Scientist: The target is molybdopterin converting factor subunit 1, from Archaea.

Target sequence: MLLKVKYFARFRELAGKGEEDFEVGDGINVLDLKKMILNDHPLLLSYESSMIVARNDNFARDEEYLRAGDEIDFFPPVSGG

Starting antibody Fv: VH: QVQLVQSGAEVKKPGSSVKVSCKASGGTDRAYLISWVRQAPGQGLEWMGWILTYQDQTNYAQKFQGRVIITADESSNTAYMELNSLKSEDTAVYYCAKGKIVRDEDYDEPVMLLFDIWGQGTMVTVSS VL: DIVLTQTPLSLPVSLGDQASISCRSSQSYLHSDGNSVLHWYLQKPGQSPKLLIYKISNRDSGVPDRFSGSGSGTDFTLKISRVEAEDLGVYFCSQSYFFSPHTFGAGTKLELK

Structure prediction before any mutation:
Amino acid sequence: MLLKVKYFARFRELAGKGEEDFEVGDGINVLDLKKMILNDHPLLLSYESSMIVARNDNFARDEEYLRAGDEIDFFPPVSGG
Amino acid sequence: QVQLVQSGAEVKKPGSSVKVSCKASGGTDRAYLISWVRQAPGQGLEWMGWILTYQDQTNYAQKFQGRVIITADESSNTAYMELNSLKSEDTAVYYCAKGKIVRDEDYDEPVMLLFDIWGQGTMVTVSS
Amino acid sequence: DIVLTQTPLSLPVSLGDQASISCRSSQSYLHSDGNSVLHWYLQKPGQSPKLLIYKISNRDSGVPDRFSGSGSGTDFTLKISRVEAEDLGVYFCSQSYFFSPHTFGAGTKLELK
């Protein structure tokens, strides 16, 4: 299935792009996608536990399953907190 | 459709603390960002802070930094706002609200929030 | 920090009137693209605030088409083409960015003459 992945704030610089398409197998969740993203973009590794994920404009936790055509947004943690 | 139900009204003395609860029901997985907003009698809305309930991440308004503590208990789908060192000026209705991301279709930045679902409010009265 | 200035603070109307509420932002941009984005909430008497319009001009689900939002830069307007009794209450504009403080205007009370 095809997903659209977007990187926000400093994640755009660390990934070297603002967005990309990901072709993945069926039955994957947010955690599975995170692992794929970190494999492709090792500079994001330090944010693995703190990165914020949204699926189609809603915050998503690791257990949420993905569907074809989803937009998945990755944000750094909020600074200054 | 998620609903937010808050704890009941409280009367407090100056110098004490209050802890208001906000329980999400009817769709708990989608209420992951809970914001707290207060309204003094006859006045406008004032943002206090938010929490991502599934992560240890909070964001506090500078005015409340050091006095407010926002926490969450995932097992009960409940967020909490604790305000310490209460003063008479803290008399207000305290609301919780669910946050939702807003994107600009022409631009992916900035990332915006809106508060699409609100609790019923909790009146906190601080009087000597 | 951003300041949102609403005018008027009180707007007396008759039913069927057109109403216009203004919101001005202290800054013309919040990020690299220079655009401000603004939301409107309605708080009816004795109720919690409810989302009315998001991203300047988009009506939330179930909001009647007599409500319209417009604006650009620092100047934003909410219009009601024909005021009904259910529209009475306090209107708040808001700017809320994920990585920045969230701001509300002081409110405009729409009330019967």
């Amino acid at each position: 299935m095809l997903l659209k992945v977007k990187y926000f704030a400093r994640f755009r610089e660390l990934a070297g792009k603002g967005e990309e398409d990901f072709e993945v197998g069926d039955g994957i969740n947010v955690l599975d996608l995170k692992k794929m993203i970190l494999n492709d973009h090792p500079l994001l590794l330090s944010y693995e536990s703190s990165m914020i994920v949204a699926r189609n404009d809603n915050f998503a936790r690791d257990e949420e399953y993905l569907r074809a055509g989803d937009e998945i947004d990755f944000f750094p943690p909020v600074s200054g907190g | 459709q998620v609903q937010l139900v808050q704890s009941g009204a409280e009367v407090k003395k100056p110098g004490s603390s209050v802890k208001v609860s906000c329980k999400a029901s009817g769709g708990t997985d989608r209420a992951y960002l809970i914001s707290w907003v207060r309204q003094a009698p006859g006045q406008g809305l004032e943002w206090m802070g938010w929490i991502l309930t599934y992560q240890d991440q909070t964001n506090y308004a500078q005015k409340f930094q050091g006095r407010v503590i926002i926490t969450a208990d995932e097992s009960s789908n409940t967020a909490y706002m604790e305000l310490n060192s209460l003063k008479s000026e803290d008399t207000a209705v305290y609301y919780c609200a669910k946050g939702k991301i807003v994107r600009d279709e022409d631009y992916d930045e900035p990332v915006m929030l809106l508060f699409d679902i609100w609790g019923q409010g909790t009146m906190v009265t601080v009087s000597s | 920090d951003i300041v949102l200035t609403q005018t008027p603070l009180s707007l007396p109307v008759s039913l069927g009137d057109q109403a216009s509420i203004s919101c001005r932002s202290s800054q013309s941009y919040l990020h690299s693209d220079g655009n401000s984005v603004l939301h409107w909430y309605l708080q009816k008497p004795g109720q919690s605030p409810k989302l009315l319009i998001y991203k300047i001009s988009n009506r939330d689900s179930g909001v009647p088409d007599r409500f319209s939002g417009s604006g650009s830069g620092t100047d934003f307007t909410l219009k009601i083409s024909r005021v009904e009794a259910e529209d009475l209450g306090v209107y708040f504009c808001s700017q809320s960015y994920f990585f920045s403080p969230h701001t509300f205007g002081a409110g405009t009370k729409l009330e019967l003459k």

Colleague: All structures and outcomes here come from computation, and none has been confirmed by experiment.

Scientist: Numbering each chain sequentially, with H: for heavy, L: for light and no prefix for the target, what do H:Q57I in CDR-H2 and H:D108P in CDR-H3 do?

Colleague: They are predicted to be harmless, with no real gain, so the starting design stays. Isoleucine keeps the packing on I52 and P77 but loses hydrogen bonds to the S50 and V78 backbone. Proline still rests on F8, giving up salt bridges to K6 and R12 but also a like-charge approach to E19, which may compensate.

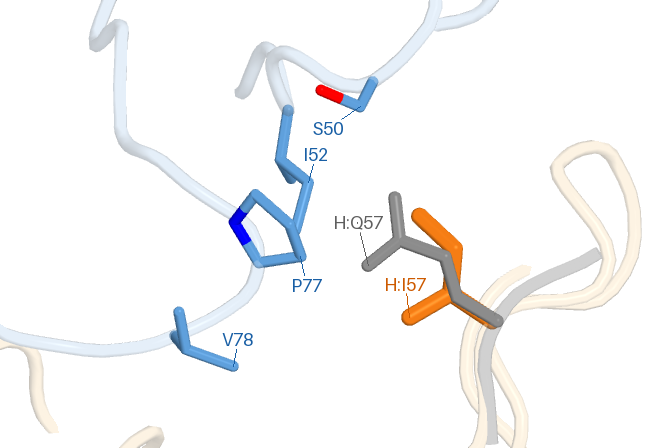
H:Q57I near target S50, I52, P77 and V78, with the old side chain gray, the new one orange and the target blue. These views use one predicted model apiece and draw its polar contacts as dashes; the description keeps to bonds found in a majority of the models.

Scientist: What about H:Y32W in CDR-H1 with H:L52V in CDR-H2?

Colleague: This mutant is predicted to bind worse. The tyrosine lies against F59, A60 and R61, whereas the bulkier tryptophan finds no stable contact. Leucine covers I52 and F59, but the shorter valine only grazes I52. Either loss could be responsible.

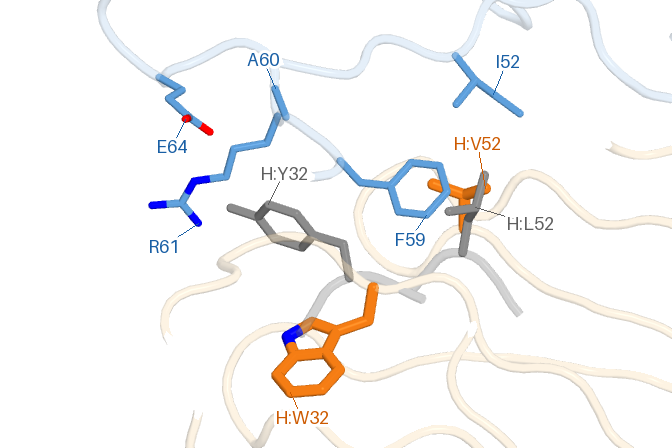
H:Y32W and H:L52V near target I52, F59, A60 and R61.

Scientist: And H:K100T, H:I101D, H:R103N and H:E109W, all in CDR-H3?

Colleague: The calculation disfavors them. Threonine gains a hydrogen bond to the D57 backbone, but H:D101 gives up packing on F59 and F75 and brings negative charge near D57 and D73. H:N103 loses salt bridges to D57, E71 and D73, and H:W109 loses one to R12. The charges probably match the target less well.

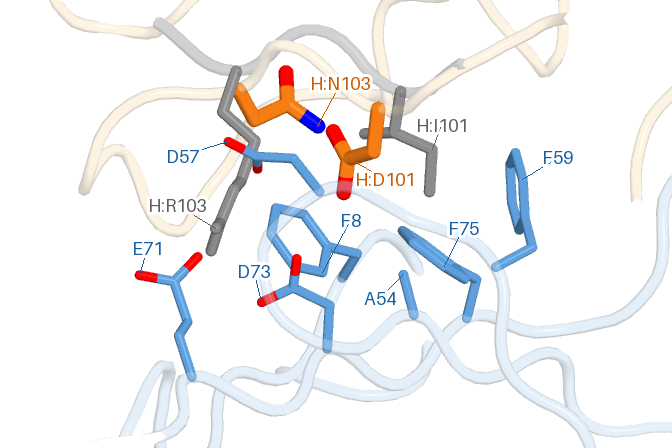
H:I101D and H:R103N near target D57, F59, E71, D73 and F75.

Scientist: Suppose we combine H:L52I and H:D108Y with L:F98R and L:F99L in CDR-L3?

Colleague: Predicted affinity is far lower, and no reliable pose emerges. The original phenylalanines together cover I52, F59, F75, P76 and V78. Placing arginine on that nonpolar surface may be costly, though the substitutions cannot be separated.

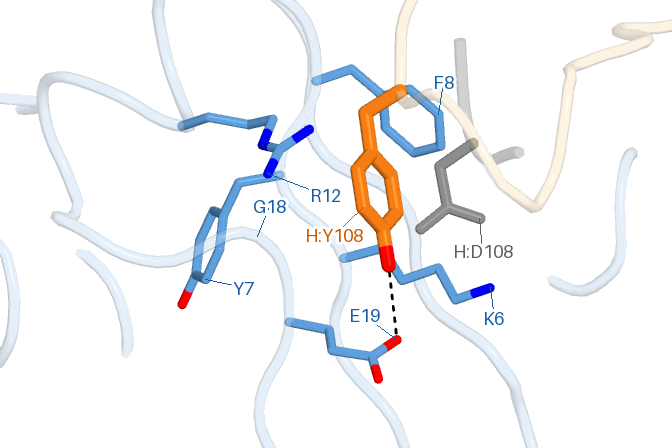
H:D108Y near target K6, F8, R12 and E19.

Scientist: How do H:L52Y, H:N59T, H:R103Y and L:F99L fare?

Colleague: They are predicted to be harmful. H:Y52 still meets I52 and F59, but H:T59 in CDR-H2 only brushes V78, and L:L99 loses F75 and P76. H:Y103 packs on F8 and F75 and hydrogen-bonds to D73, which may not repay the arginine's lost salt bridges.

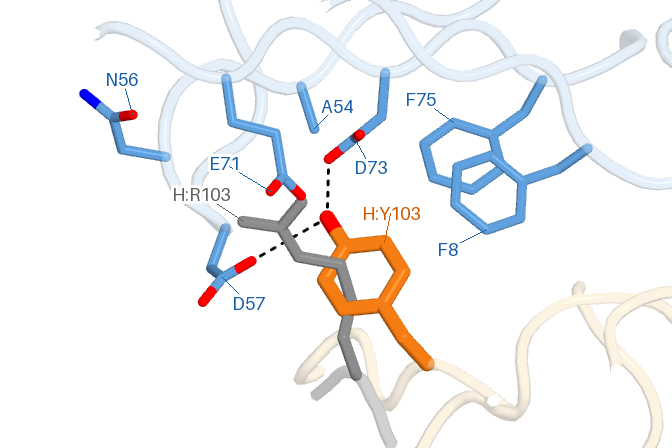
H:R103Y near target F8, D57, E71, D73 and F75.

Scientist: What does H:Y54F in CDR-H2 do alone?

Colleague: It is predicted to bind better and becomes the best design so far. The ring keeps A60 and R61 and now reaches F59 too, while H:Y32 loses F59 and R61. Removing the hydroxyl plausibly lets the ring settle closer to nonpolar surface.

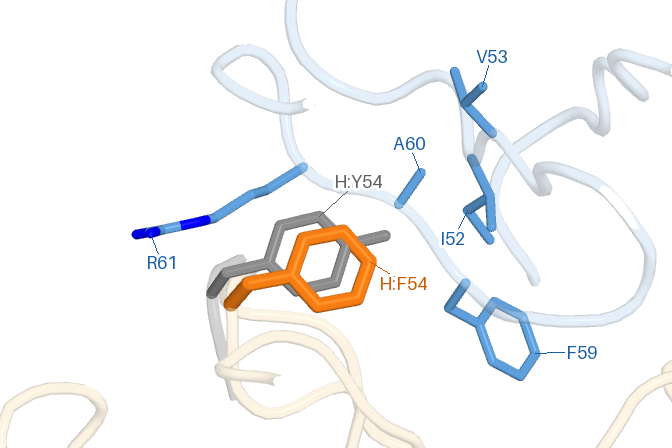
H:Y54F near target F59, A60 and R61.

Scientist: On that background, what about H:L33M in CDR-H1?

Colleague: Predicted affinity is essentially unchanged, so leucine stays. Both side chains rest on F59, suggesting that either nonpolar shape serves.

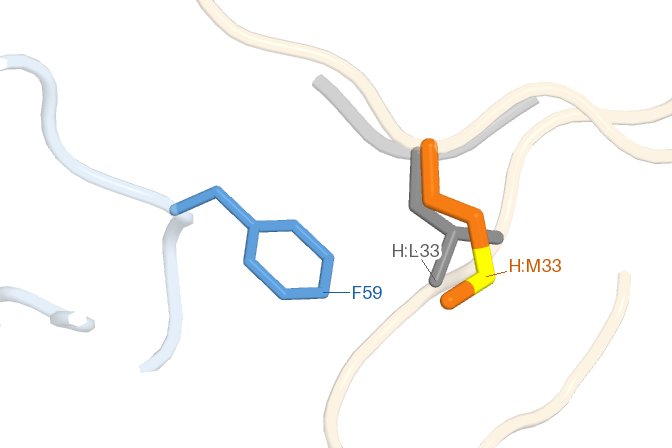
H:L33M beside target F59.

Scientist: And H:R30L and H:L33Y in CDR-H1, with H:I101E and L:F98D?

Colleague: The calculation strongly disfavors this mutant and cannot place it with confidence. Replacing H:R30 removes a positive charge near R61. But H:I101 and L:F98 both pack on F59 and F75, where carboxylates would probably be poorly accommodated, especially with D57 nearby.

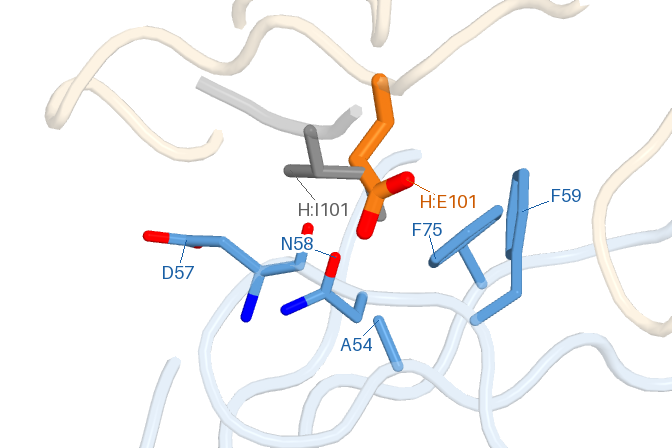
H:I101E near target D57, F59 and F75.

Scientist: What happens with H:F54M, H:G99D, H:R103I and L:F98Y?

Colleague: Binding is predicted to be much worse, with no dependable pose. The ring on F59, A60 and R61 is gone, CDR-H3 gains an acid near F59, and isoleucine cannot form the arginine's salt bridges. L:Y98 also adds a hydroxyl to a nonpolar contact. Any of these might contribute.

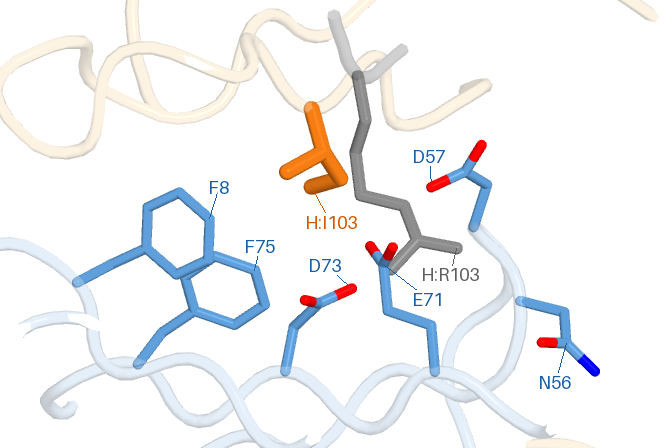
H:R103I near target D57, E71 and D73.

Scientist: How about H:A31N in CDR-H1 with L:S100E in CDR-L3?

Colleague: The calculation favors the pair, making this the best design so far. Alanine merely packs on A60 and R61, whereas asparagine hydrogen-bonds to R61 and the F59 backbone. Serine has no lasting contact, but the longer glutamate reaches V78 and S79 and hydrogen-bonds to the S79 backbone. Both may help.

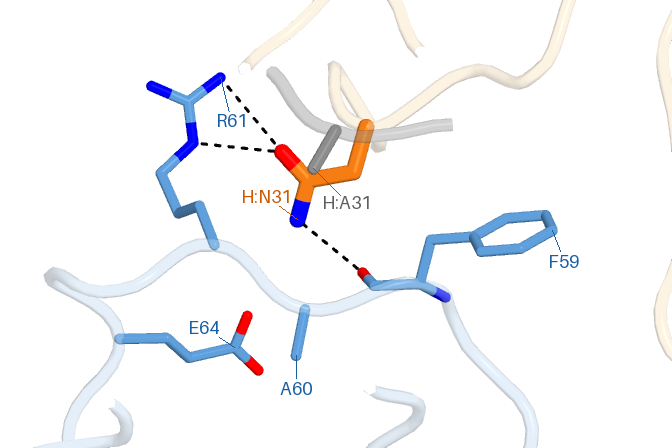
H:A31N near target F59, A60 and R61.

Scientist: What does L:Y97N in CDR-L3 do?

Colleague: Predicted affinity is lower. Tyrosine leans on S79, while the smaller asparagine makes no consistent contact, so the ring's reach appears useful.

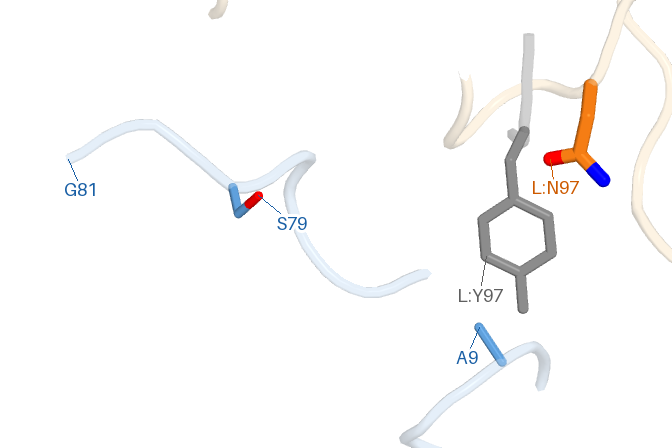
L:Y97N near target A9, S79 and G81.

Scientist: And H:D29E and H:N31D in CDR-H1, with H:L52F and H:I101A?

Colleague: That is predicted to be very harmful, and the pose becomes uncertain. H:D29 hardly touches the target to begin with. Aspartate at H:31 lacks asparagine's side-chain hydrogen-bond donor, phenylalanine may crowd I52 and F59, and alanine offers less to pack against D57 and F59. The cause remains unresolved.

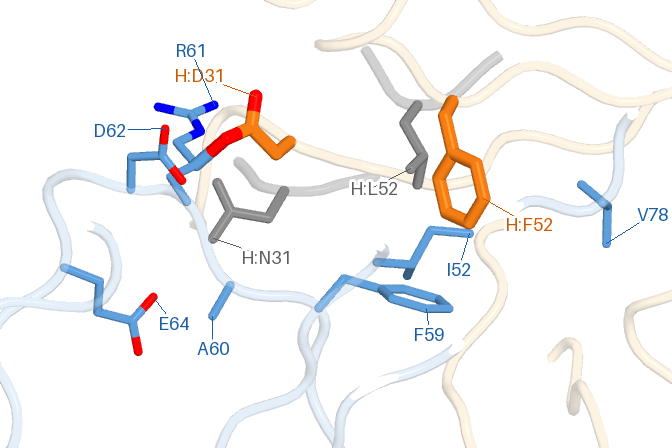
H:N31D and H:L52F near target I52, F59, A60 and R61.

Scientist: What of H:N31Q, H:I101D, H:R103Y and L:F98V?

Colleague: This mutant is predicted to bind far worse, without a trustworthy pose. Glutamine may overshoot asparagine's hydrogen bonds, and valine lacks the ring that now covers F8, A9 and F75. CDR-H3 also becomes more negative opposite the acidic D57, E71 and D73, a likely mismatch.

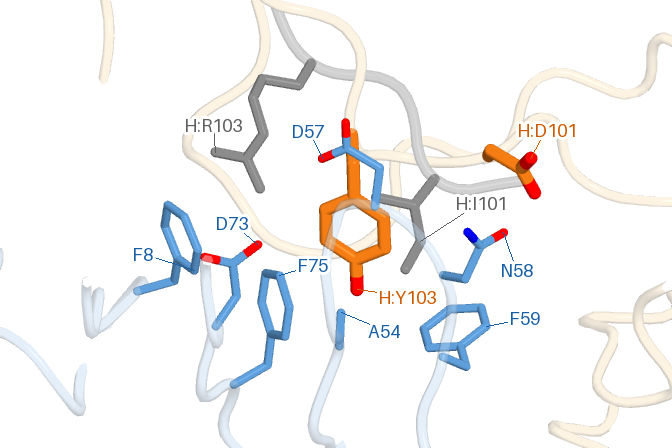
H:R103Y and H:I101D near target D57, F59, D73 and F75.

Scientist: How do H:G99Q, H:D108P, H:E109S and H:M112G in CDR-H3 fare?

Colleague: Predicted affinity is higher, and all four enter the best design so far. By now H:D108 only grazes R12 and H:E109 only grazes F8, so there are no salt bridges to lose. The backbone of H:P108 hydrogen-bonds to K6, and H:P110 gains packing on D73. The other new residues make little or no contact. The loop may sit better, but proline brought no gain in its earlier pairing and cannot take sole credit.

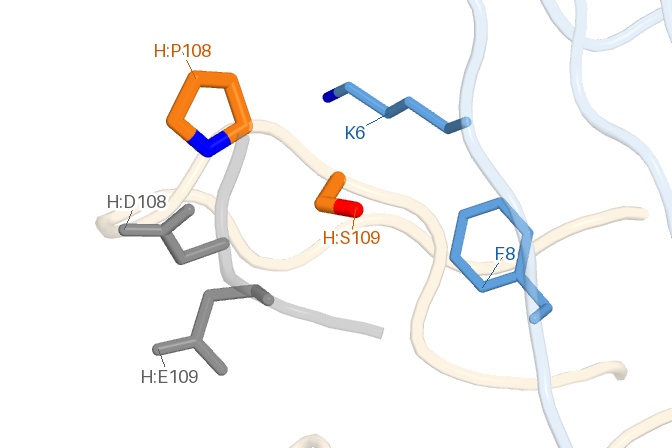
H:E109S and H:D108P near target K6 and F8, with the old binder laid onto the new pose.

Scientist: And L:F99S alone?

Colleague: It is strongly disfavored by the calculation. Phenylalanine packs on I52, F59 and F75, while serine only skims V78 and S79. The pose shifts and the H:P108 hydrogen bond to K6 disappears, suggesting that this ring anchors the interface.

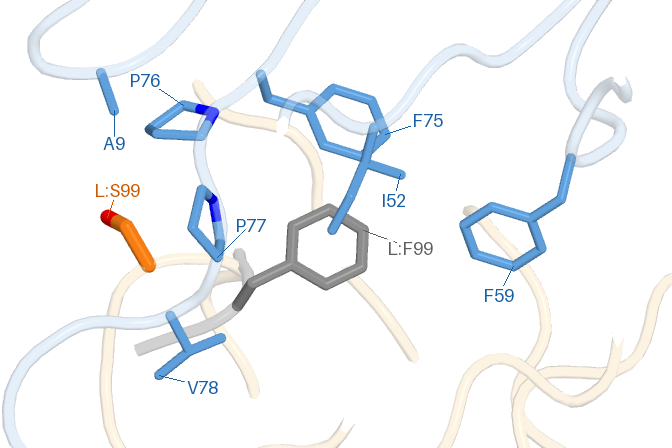
L:F99S near target I52, F59, F75 and V78.

Scientist: Which design is best overall?

Colleague: The one carrying H:A31N, H:Y54F, H:G99Q, H:D108P, H:E109S, H:M112G and L:S100E. It is predicted to bind far better than the start, with a confidently modelled interface.

Final sequence: VH: QVQLVQSGAEVKKPGSSVKVSCKASGGTDRNYLISWVRQAPGQGLEWMGWILTFQDQTNYAQKFQGRVIITADESSNTAYMELNSLKSEDTAVYYCAKQKIVRDEDYPSPVGLLFDIWGQGTMVTVSS VL: DIVLTQTPLSLPVSLGDQASISCRSSQSYLHSDGNSVLHWYLQKPGQSPKLLIYKISNRDSGVPDRFSGSGSGTDFTLKISRVEAEDLGVYFCSQSYFFEPHTFGAGTKLELK

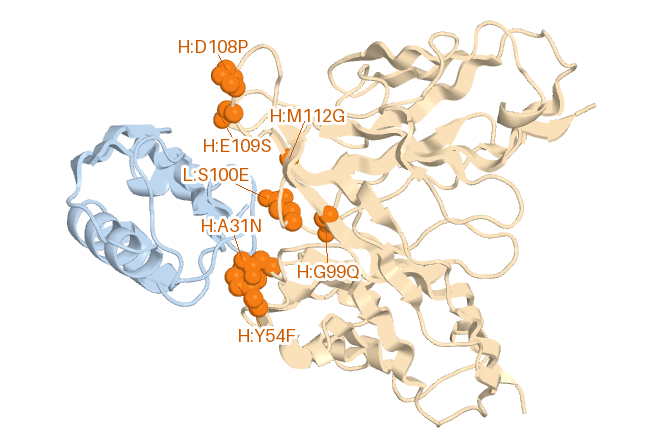
The final complex, with the target pale blue, the binder pale orange and side chains that differ from the start as orange spheres.

Scientist: So what does this target want from a binder?

Colleague: The predictions favor nonpolar cover over I52, F59, F75 and F8. Single substitutions support phenylalanine at L:99 and H:54, and tyrosine at L:97 near the edge. H:L52, H:I101 and L:F98 complete the cover, though they were only changed in groups, and H:33 accepts leucine or methionine.

Around that core, the predictions favor arginine at H:103 facing D57 and E71, asparagine at H:31 bonding to F59 and R61, glutamate at L:100 reaching S79, and a CDR-H3 backbone that meets K6, all on evidence from combined substitutions. They argue against shrinking the CDR-L3 rings, putting charge on the nonpolar core, or turning acids toward D57, E71 and D73.